Substitutions in an antibody Fv against a DUF779 domain-containing protein

The target, a DUF779 domain-containing protein from Betaproteobacteria: MEKTFTRIDTTEAADTLIDSLKEKYGEIIFHQSGGCCDGSAPMCYPKGEFYLGGSDVEVGITHGIHFYMGASQFSYWEHTHLTLDAIPGNGGQFSLENGTGMRFIIRSRLYSDEEWAYLSQHPAKHCE

The starting Fv, with each chain numbered sequentially: VH: QVQLVQSGAEVKETGESLNISCKVSGNSFTGLPISWVRQMPGNGLEWMGRIYPGGSSTNYRPSFQGHVTISADKSTSTAYLQWRSLKASDTAMYYCARPGMISSSSDPNRQVFPIWGQGTMVTVSS VL: EIVMTQSPLTLPVTPGAPASISCRSSQSLLLSNGDNVLDWYLQKPGQSPQLLIYLAKNRASGVPDRFSGSGSGTDFTLKISRVEAEDVGVYYCMQSFDLTDFGQGTRLEIK

Predicted starting complex, target first:
């Protein structure tokens, strides 16, 4: 049985918030914000109302949801495993969890050597 | 599926007031703005301004500032374009447009318009 | 205000032939991440505008691959590799780098 590793996972708290948002809005996606004005945060959007550019990379799929970020930002985080979590607070102005009393956050750690050996041979997909 | 449904065509006289509407239907989140776009007969598209229905923030193209009022009713998901006193030069097709957000900008004012209303024709006789 | 200048204003094309439409902005539309805030719309006769290309190069959902966008900074091009009868209408470029401005439009006609 061959070991596999992921670039992104979710916590149970994030899974719960995701499920509630999917029930209300249907298909959703995540995009890691890279802008200085709203900070670097995971933003949740309805799939049909957010437009990915050619500079976006799919980091992975977790809990049935696609997670993207800009290529330059992905390069900076390339050696880093991400965990999407949810904590009390307010989401970003245009993120779907705004006003629910919860907000998404990203937690990070470096890959182990075993994880990196696998992931370096399984590159993330670039959009378009 | 999100749709924008505009009020019907209007025939008015110079000096009259007018309020036309754009209702957002379907399951759509409320933070995104609505823009108004004018198309004079035989001419191209002109962005007039936008409003954020969740707040009172409005941005106008300077040439339209003070001539029209853009407003919204959050409870009905409806945006409005209003004139206090119409001019013959206000004869045009008026579209509302709902933006999608683009990934390469955190500025909410940088937008693409994938969704448009059907248009409201306004005819102003002198 | 950013002035958006399209050329040509009228483009008669033989069916099956390629077409090219130019759009020039009075200032750069290039973001620091390398994307350009320039979009293309088609308004078919009697219809509302519809999105074709966003961020200069990306086709919107459902847009045939015979449509392509290119350019950067102040100079942008929309190309149609093989014009079909359904492509008739007016093409607009639009910037949303600072507020929003449209080009004058290019009327594509079948001759």
């Amino acid at each position: 049985m061959e070991k596999t590793f992921t670039r992104i996972d979710t916590t149970e708290a994030a899974d719960t918030l995701i499920d509630s948002l999917k029930e209300k809005y249907g298909e959703i996606i995540f995009h890691q914000s890279g802008g200085c004005c709203d900070g670097s945060a995971p933003m949740c959007y309805p799939k049909g109302e957010f437009y990915l550019g050619g500079s976006d990379v799919e980091v992975g799929i977790t809990h049935g949801i696609h997670f993207y970020m800009g290529a330059s930002q992905f390069s900076y985080w390339e050696h880093t495993h991400l965990t999407l979590d949810a904590i009390p607070g307010n989401g970003g102005q245009f993120s779907l969890e705004n006003g629910t009393g919860m907000r998404f956050i990203i937690r990070s750690r470096l890959y182990s050597d075993e994880e990196w050996a696998y992931l370096s041979q399984h590159p993330a997909k670039h959009c378009e | 599926q999100v749709q924008l449904v505009q009020s019907g065509a209007e025939v008015k006289e110079t000096g009259e007031s007018l309020n036309i509407s754009c209702k957002v239907s379907g399951n759509s989140f409320t933070g995104l703005p609505i823009s108004w776009v004018r198309q004079m007969p035989g001419n191209g598209l002109e962005w007039m301004g936008r409003i954020y229905p969740g707040g009172s923030s409005t941005n106008y193209r300077p040439s339209f500032q003070g001539h029209v009022t853009i407003s919204a009713d959050k409870s009905t998901s409806t945006a409005y374009l209003q004139w206090r006193s119409l001019k013959a030069s206000d004869t045009a097709m008026y579209y509302c447009a709902r933006p999608g957000m683009i990934s390469s900008s955190s500025d909410p004012n940088r937008q693409v318009f994938p969704i448009w209303g059907q248009g409201t024709m306004v005819t102003v006789s002198s | 205000e950013i002035v958006m200048t399209q050329s040509p204003l009228t483009l008669p094309v033989t069916p099956g032939a390629p077409a090219s439409i130019s759009c020039r902005s009075s200032q750069s539309l290039l973001l620091s991440n390398g994307d350009n805030v320039l979009d293309w719309y088609l308004q078919k006769p009697g219809q509302s505008p519809q999105l074709l290309i966003y961020l200069a190069k990306n086709r919107a959902s459902g847009v045939p691959d015979r449509f392509s966008g290119s350019g950067s900074g102040t100079d942008f091009t929309l190309k149609i590799s093989r014009v079909e009868a359904e492509d008739v209408g007016v093409y607009y470029c639009m910037q949303s780098f600072d507020l929003t401005d449209f080009g004058q439009g290019t009327r594509l006609e079948i001759k």

All structures and binding outcomes here are computed predictions, not measurements.

1. Q: Does binding get worse or better with heavy N27D+G31S+G100T? A: Worse, most likely. These substitutions add charge or hydroxyl groups to CDR-H1 and CDR-H3. Neither the start nor the variant docks convincingly, so contacts cannot explain the difference.

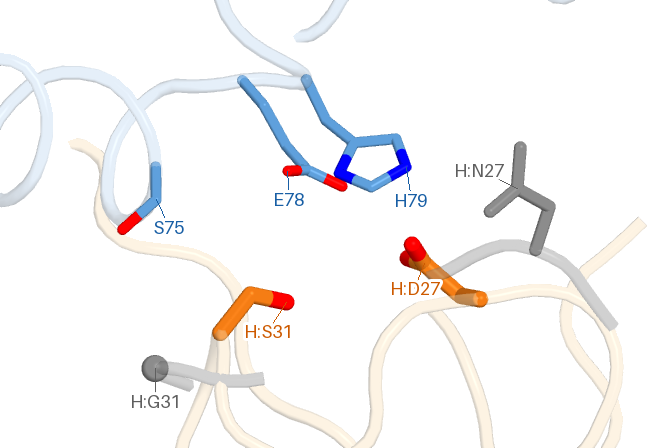
Heavy N27D+G31S near target S75, E78 and H79, with the old binder laid onto the new pose; old side chains are gray, new ones orange and target residues blue. Each close-up shows one of several predicted models, with close polar atoms joined by dashes; only those that persist from model to model count as bonds in the text.

2. Q: Is heavy F29L+G55D+G100A a stronger binder? A: Yes, predicted stronger, and it becomes the incumbent. A credible pose appears. Heavy L29 nestles against target P46, F94 and L96, a hydrophobic patch suited to leucine, while its backbone hydrogen-bonds to target E49. Heavy A100 meets target E49 and Y51; heavy D55 finds no lasting partner. The three substitutions share the credit.

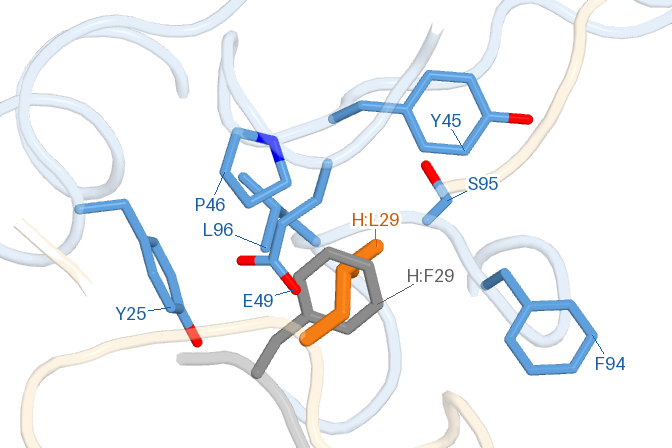
Heavy F29L with target P46, E49, F94 and L96.

3. Q: Can heavy Y52F+R98Y+V112S out-bind the incumbent? A: No, it is predicted to fall far short. Heavy R98 had formed a salt bridge with target E49, heavy V112 grazed target Y51, and heavy Y52 had no steady partner. The pose becomes uncertain, perhaps partly because tyrosine cannot supply that positive charge.

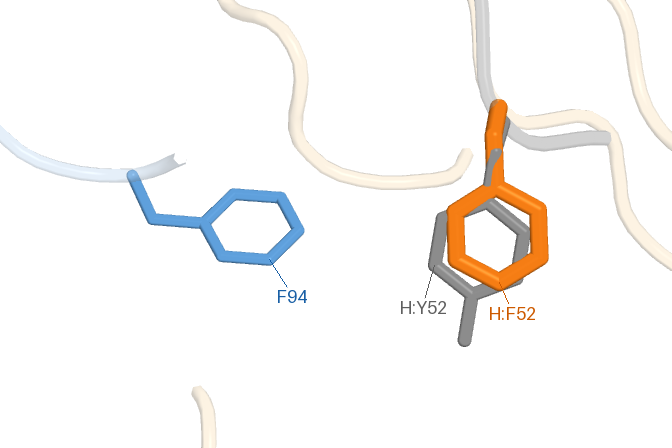
Heavy Y52F with target F94.

4. Q: Does heavy L29Y help or hurt binding? A: It most likely hurts. The leucine's fit against target P46, F94 and L96 gives way to no dependable pose. With the starting phenylalanine also lacking one, this patch seems to prefer a compact aliphatic side chain to a ring.

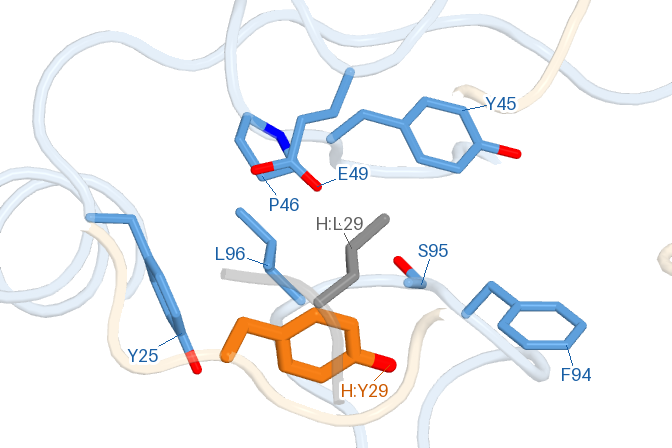
Heavy L29Y with target P46, F94 and L96.

5. Q: Is heavy L32F+P114E a stronger binder? A: No, it is modelled as much weaker. Heavy L32 had rested on target E49 and F94, and heavy P114 on target Y51. The variant does not dock reliably; added bulk or a charge beside the tyrosine ring could be responsible.

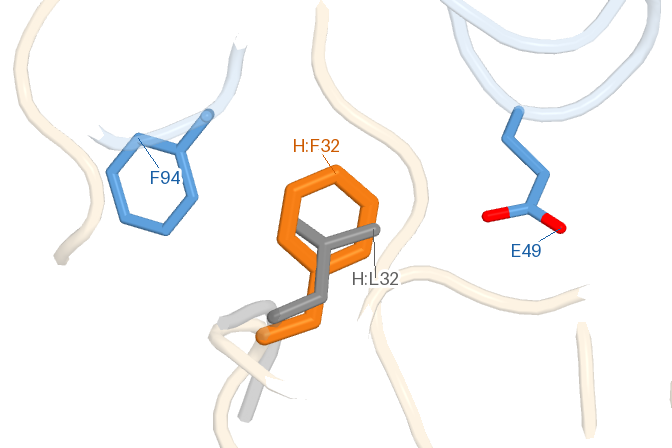
Heavy L32F with target E49 and F94.

6. Q: Can heavy S28F beat the incumbent? A: No, it is expected to fall short, and its placement is uncertain. The serine had hydrogen-bonded to target E49. Phenylalanine cannot, and probably makes a bulky, greasy neighbour for that acidic residue.

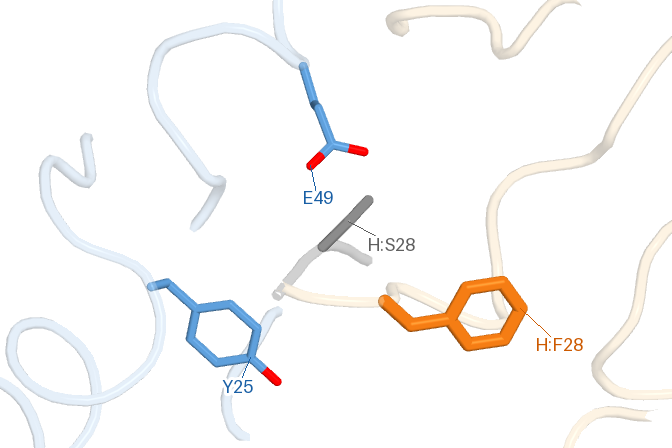
Heavy S28F with target Y25 and E49.

7. Q: Is binding worse or better with heavy R98K+V112I? A: Better, most likely, so both are carried forward. Lysine keeps the salt bridge to target E49, and heavy I112 presses against target Y51, which valine only brushed. The extra carbon may improve packing, though it is not tested alone.

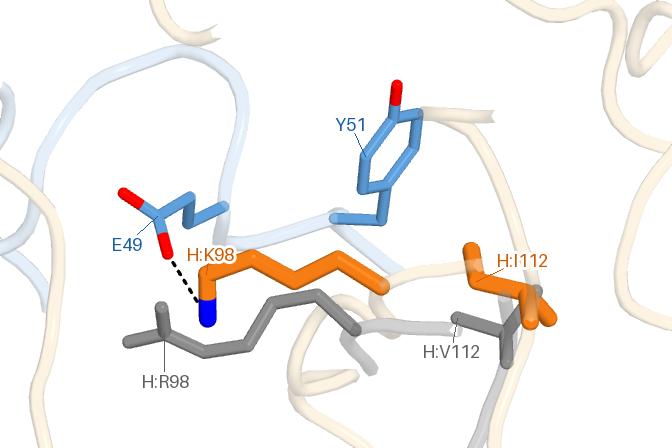
Heavy R98K+V112I with target E49 and Y51.

8. Q: Does heavy G31S+K98R+P99G bind more strongly? A: Yes, by prediction, and this is the new incumbent. Heavy S31 settles against target F94, which glycine scarcely reached. The restored arginine still pairs with target E49, and heavy 99 has no steady contact before or after.

The neighbours shift too: heavy T30 gains target Y25 and heavy Y52 gains target F94, while heavy L29 lets go of target P46 and E49. Heavy G31S also appeared in step 1, so its company seems to matter.

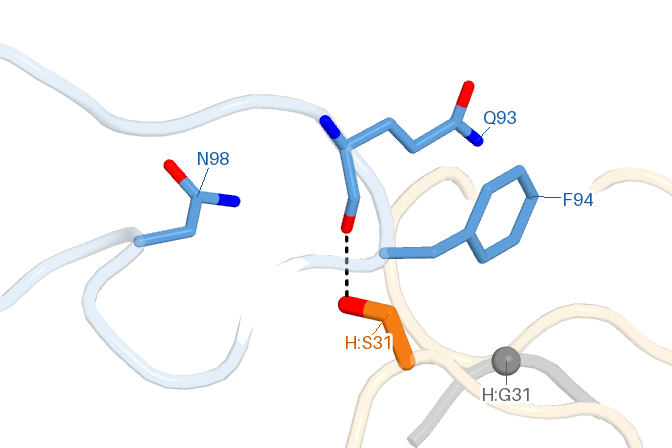
Heavy G31S with target Q93 and F94.

9. Q: Can heavy N27I + heavy P114L + light L55W outdo the incumbent? A: No, it is predicted to trail badly. Heavy N27 had skimmed target K24 and Y25, light L55 had skimmed target L52 and G53, and heavy P114 lay on target Y51. No reliable pose remains. Larger hydrophobic side chains may crowd these spots, but their effects cannot be separated.

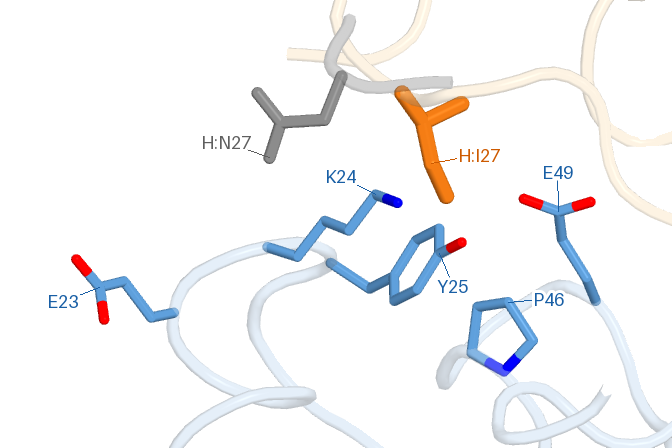
Heavy N27I with target K24 and Y25.

10. Q: Does binding get worse or better with heavy S31R+D55S+P114L? A: Much worse, most likely, with no clear docking. The substitutions disturb heavy S31 against target F94, the hydrogen bond heavy D55 now makes to target Q93, and heavy P114 against target Y51. Arginine and leucine may be too large for their places.

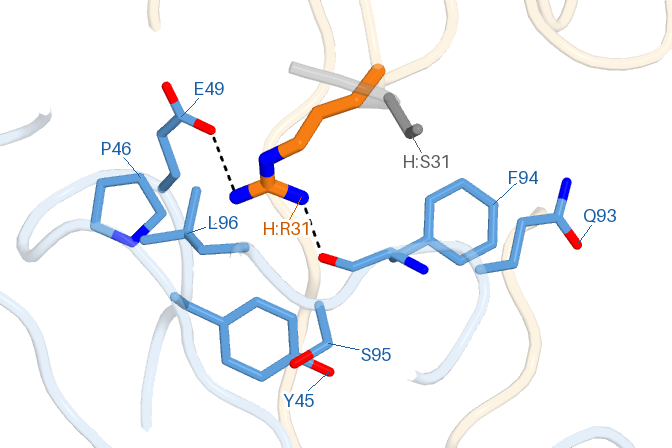
Heavy S31R with target Q93 and F94.

11. Q: Is heavy L32I + heavy R98G + light N33K a stronger binder? A: No, it is predicted to be weaker, though it still docks. Heavy I32 keeps target E49 but loses F94, and glycine at heavy 98 removes the salt bridge. Light K33 merely brushes target S55, where asparagine had hydrogen-bonded. A new contact between heavy M101 and target Y45 apparently cannot compensate.

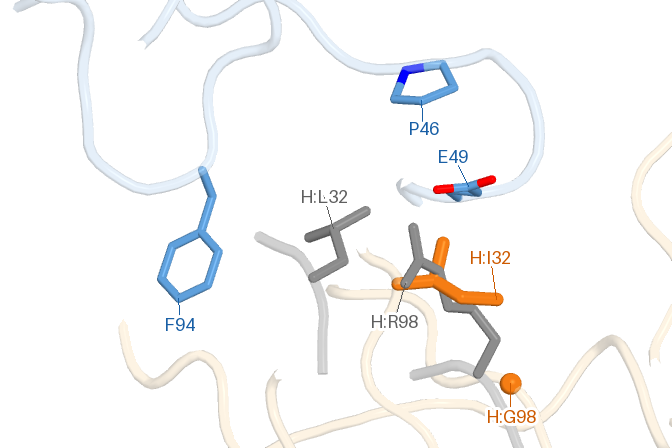
Heavy L32I+R98G with target E49 and F94.

12. Q: Can heavy Y52T + heavy S103Y + light Y54F out-bind the incumbent? A: No, it falls far short in the prediction, with no trustworthy pose. Heavy S103 had been tucked among target H31, F50 and L52, hydrogen-bonding to target D56 and the backbone of Y51 and G53. Tyrosine plausibly overfills that niche. However, heavy Y52 on target F94 and framework light Y54 on target Y51 change too.

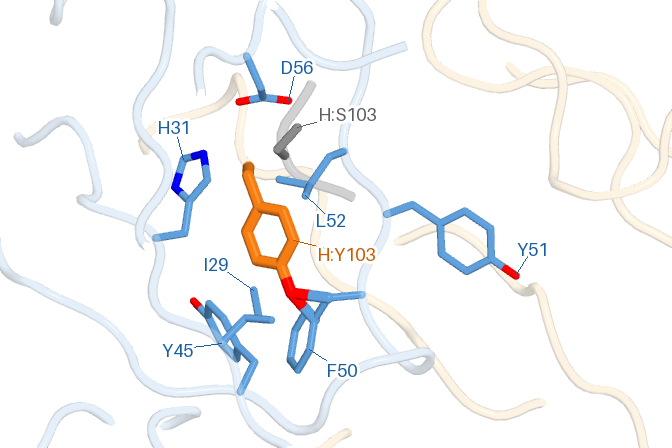
Heavy S103Y with target H31, F50, L52 and D56.

13. Q: Does heavy D55W + heavy I112V + light Y54H help or hurt binding? A: Most likely neither, so the incumbent stays. Heavy W55 keeps the hydrogen bond to target Q93 and adds packing against Q93 and F94. Heavy V112 and light H54 both still lie against target Y51. Heavy S28 and L29 regain earlier contacts as heavy T30 loses target Y25. Gains may offset the smaller side chains around target Y51, or these positions may simply be tolerant.

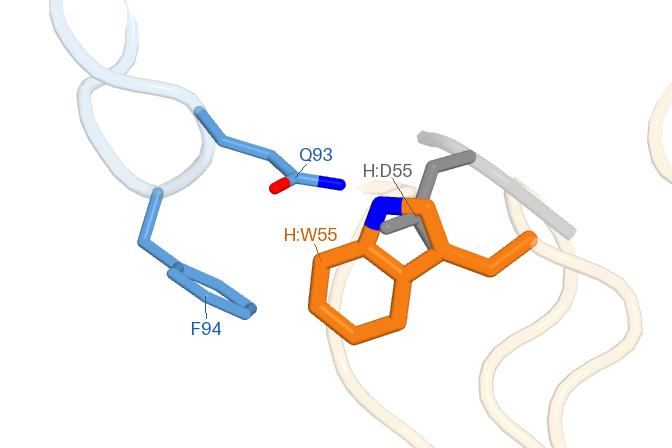
Heavy D55W with target Q93 and F94.

14. Q: Does heavy I112T + heavy P114L + light Y54R bind more strongly? A: No, the prediction is far weaker, and the pose is unresolved. All three original residues lay against target Y51. Adding polarity, bulk and charge together probably spoils the enclosure around its ring.

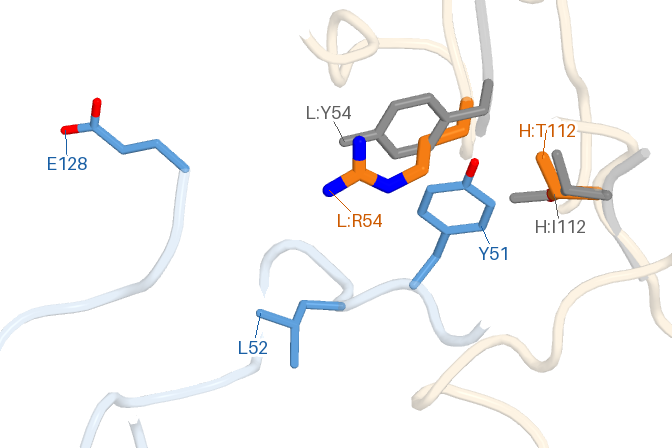
Light Y54R + heavy I112T with target Y51 and L52.

15. Q: Can heavy I102V beat the incumbent? A: No, it is expected to fall short. Both side chains only graze target F50 and Y51, so the local contacts explain little. Elsewhere, heavy M101 gains target Y45 and light Y54 bonds to the backbone of target L52, but light N33 and D35 lose their hold on target G53, G54 and S55. The cost may be indirect.

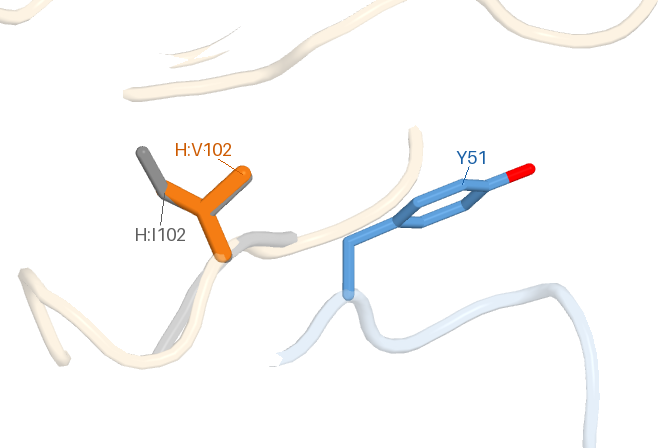
Heavy I102V with target Y51.

16. Q: Is binding worse or better with heavy D55G + heavy M101E + light K57S? A: Worse, most likely. Heavy G55 loses the hydrogen bond to target Q93, and light S57 the salt bridge to target E128. Heavy E101 retains methionine's backbone bonds to target E49 and Y51 and its packing on F50 and F94, but a charge probably suits those rings poorly. Although heavy S28 and L29 recover contacts, the salt bridge from heavy R98 also disappears.

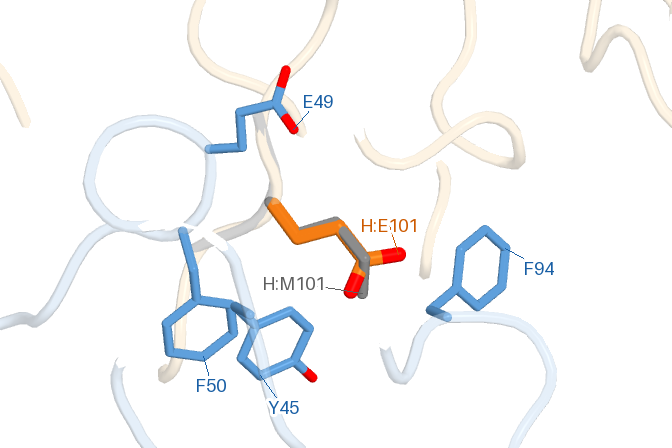
Heavy M101E with target E49, F50 and F94.

17. Q: Is heavy P114G a stronger binder? A: Yes, predicted stronger, and it becomes the incumbent. Glycine only grazes target Y51, where proline had packed. Yet heavy S28 and L29 regain hydrogen bonds to target E49, and heavy L29 returns to target P46, while heavy T30 leaves target Y25 and heavy L32 leaves target F94. Extra room or flexibility may let the loops settle, although a similar shift accompanied no gain in steps 13 and 16.

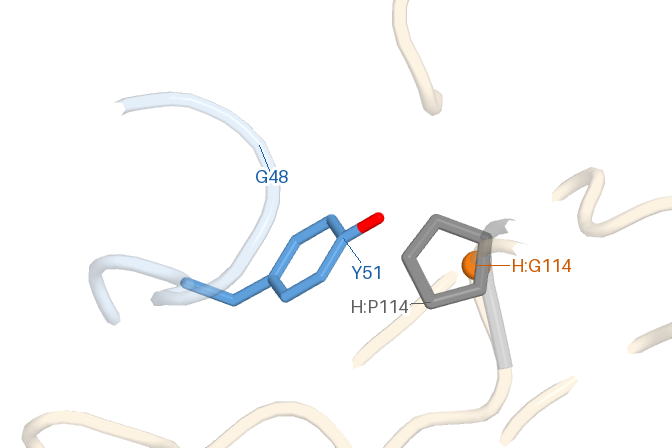
Heavy P114G with target G48 and Y51.

The best design overall carries heavy F29L+G31S+G55D+P99G+G100A+V112I+P114G and an unchanged light chain. It has a confidently modelled interface and is predicted to bind far better than the start.

Its sequence: VH: QVQLVQSGAEVKETGESLNISCKVSGNSLTSLPISWVRQMPGNGLEWMGRIYPGDSSTNYRPSFQGHVTISADKSTSTAYLQWRSLKASDTAMYYCARGAMISSSSDPNRQIFGIWGQGTMVTVSS VL: EIVMTQSPLTLPVTPGAPASISCRSSQSLLLSNGDNVLDWYLQKPGQSPQLLIYLAKNRASGVPDRFSGSGSGTDFTLKISRVEAEDVGVYYCMQSFDLTDFGQGTRLEIK

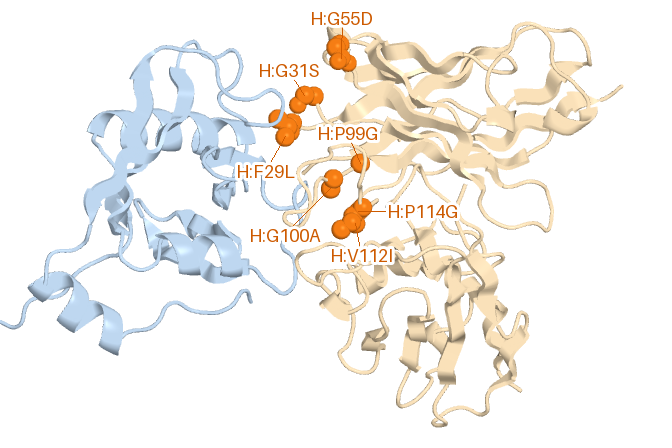
The final complex, with the target pale blue, the binder pale orange and side chains that differ from the start as orange spheres.

What does this target want? The predictions favor a binder built around target E49, Y51 and F94. For target E49, they favor arginine or lysine at heavy 98 and a small hydrogen-bonding serine at heavy 28. The target's P46, F94 and L96 patch suits leucine at heavy 29, with heavy S31 and Y52 also covering F94. Target Y51 suits uncharged neighbours: heavy A100 and I112, and light L51 and Y54, with glycine preferred to proline at heavy 114.

The favored designs also keep heavy M101 and S103, whose backbones pair with the target's at E49 and Y51, and isoleucine at heavy 102. Polar light N33 and D35 hold the target's G53 to S55 loop.

The predictions argue most directly against phenylalanine at heavy 28, tyrosine at heavy 29 and valine at heavy 102. On evidence from combined substitutions only, they also discourage bulk at heavy 31, 32, 103 and 114, new charges beside the target's aromatic rings, and loss of the positive charge at heavy 98.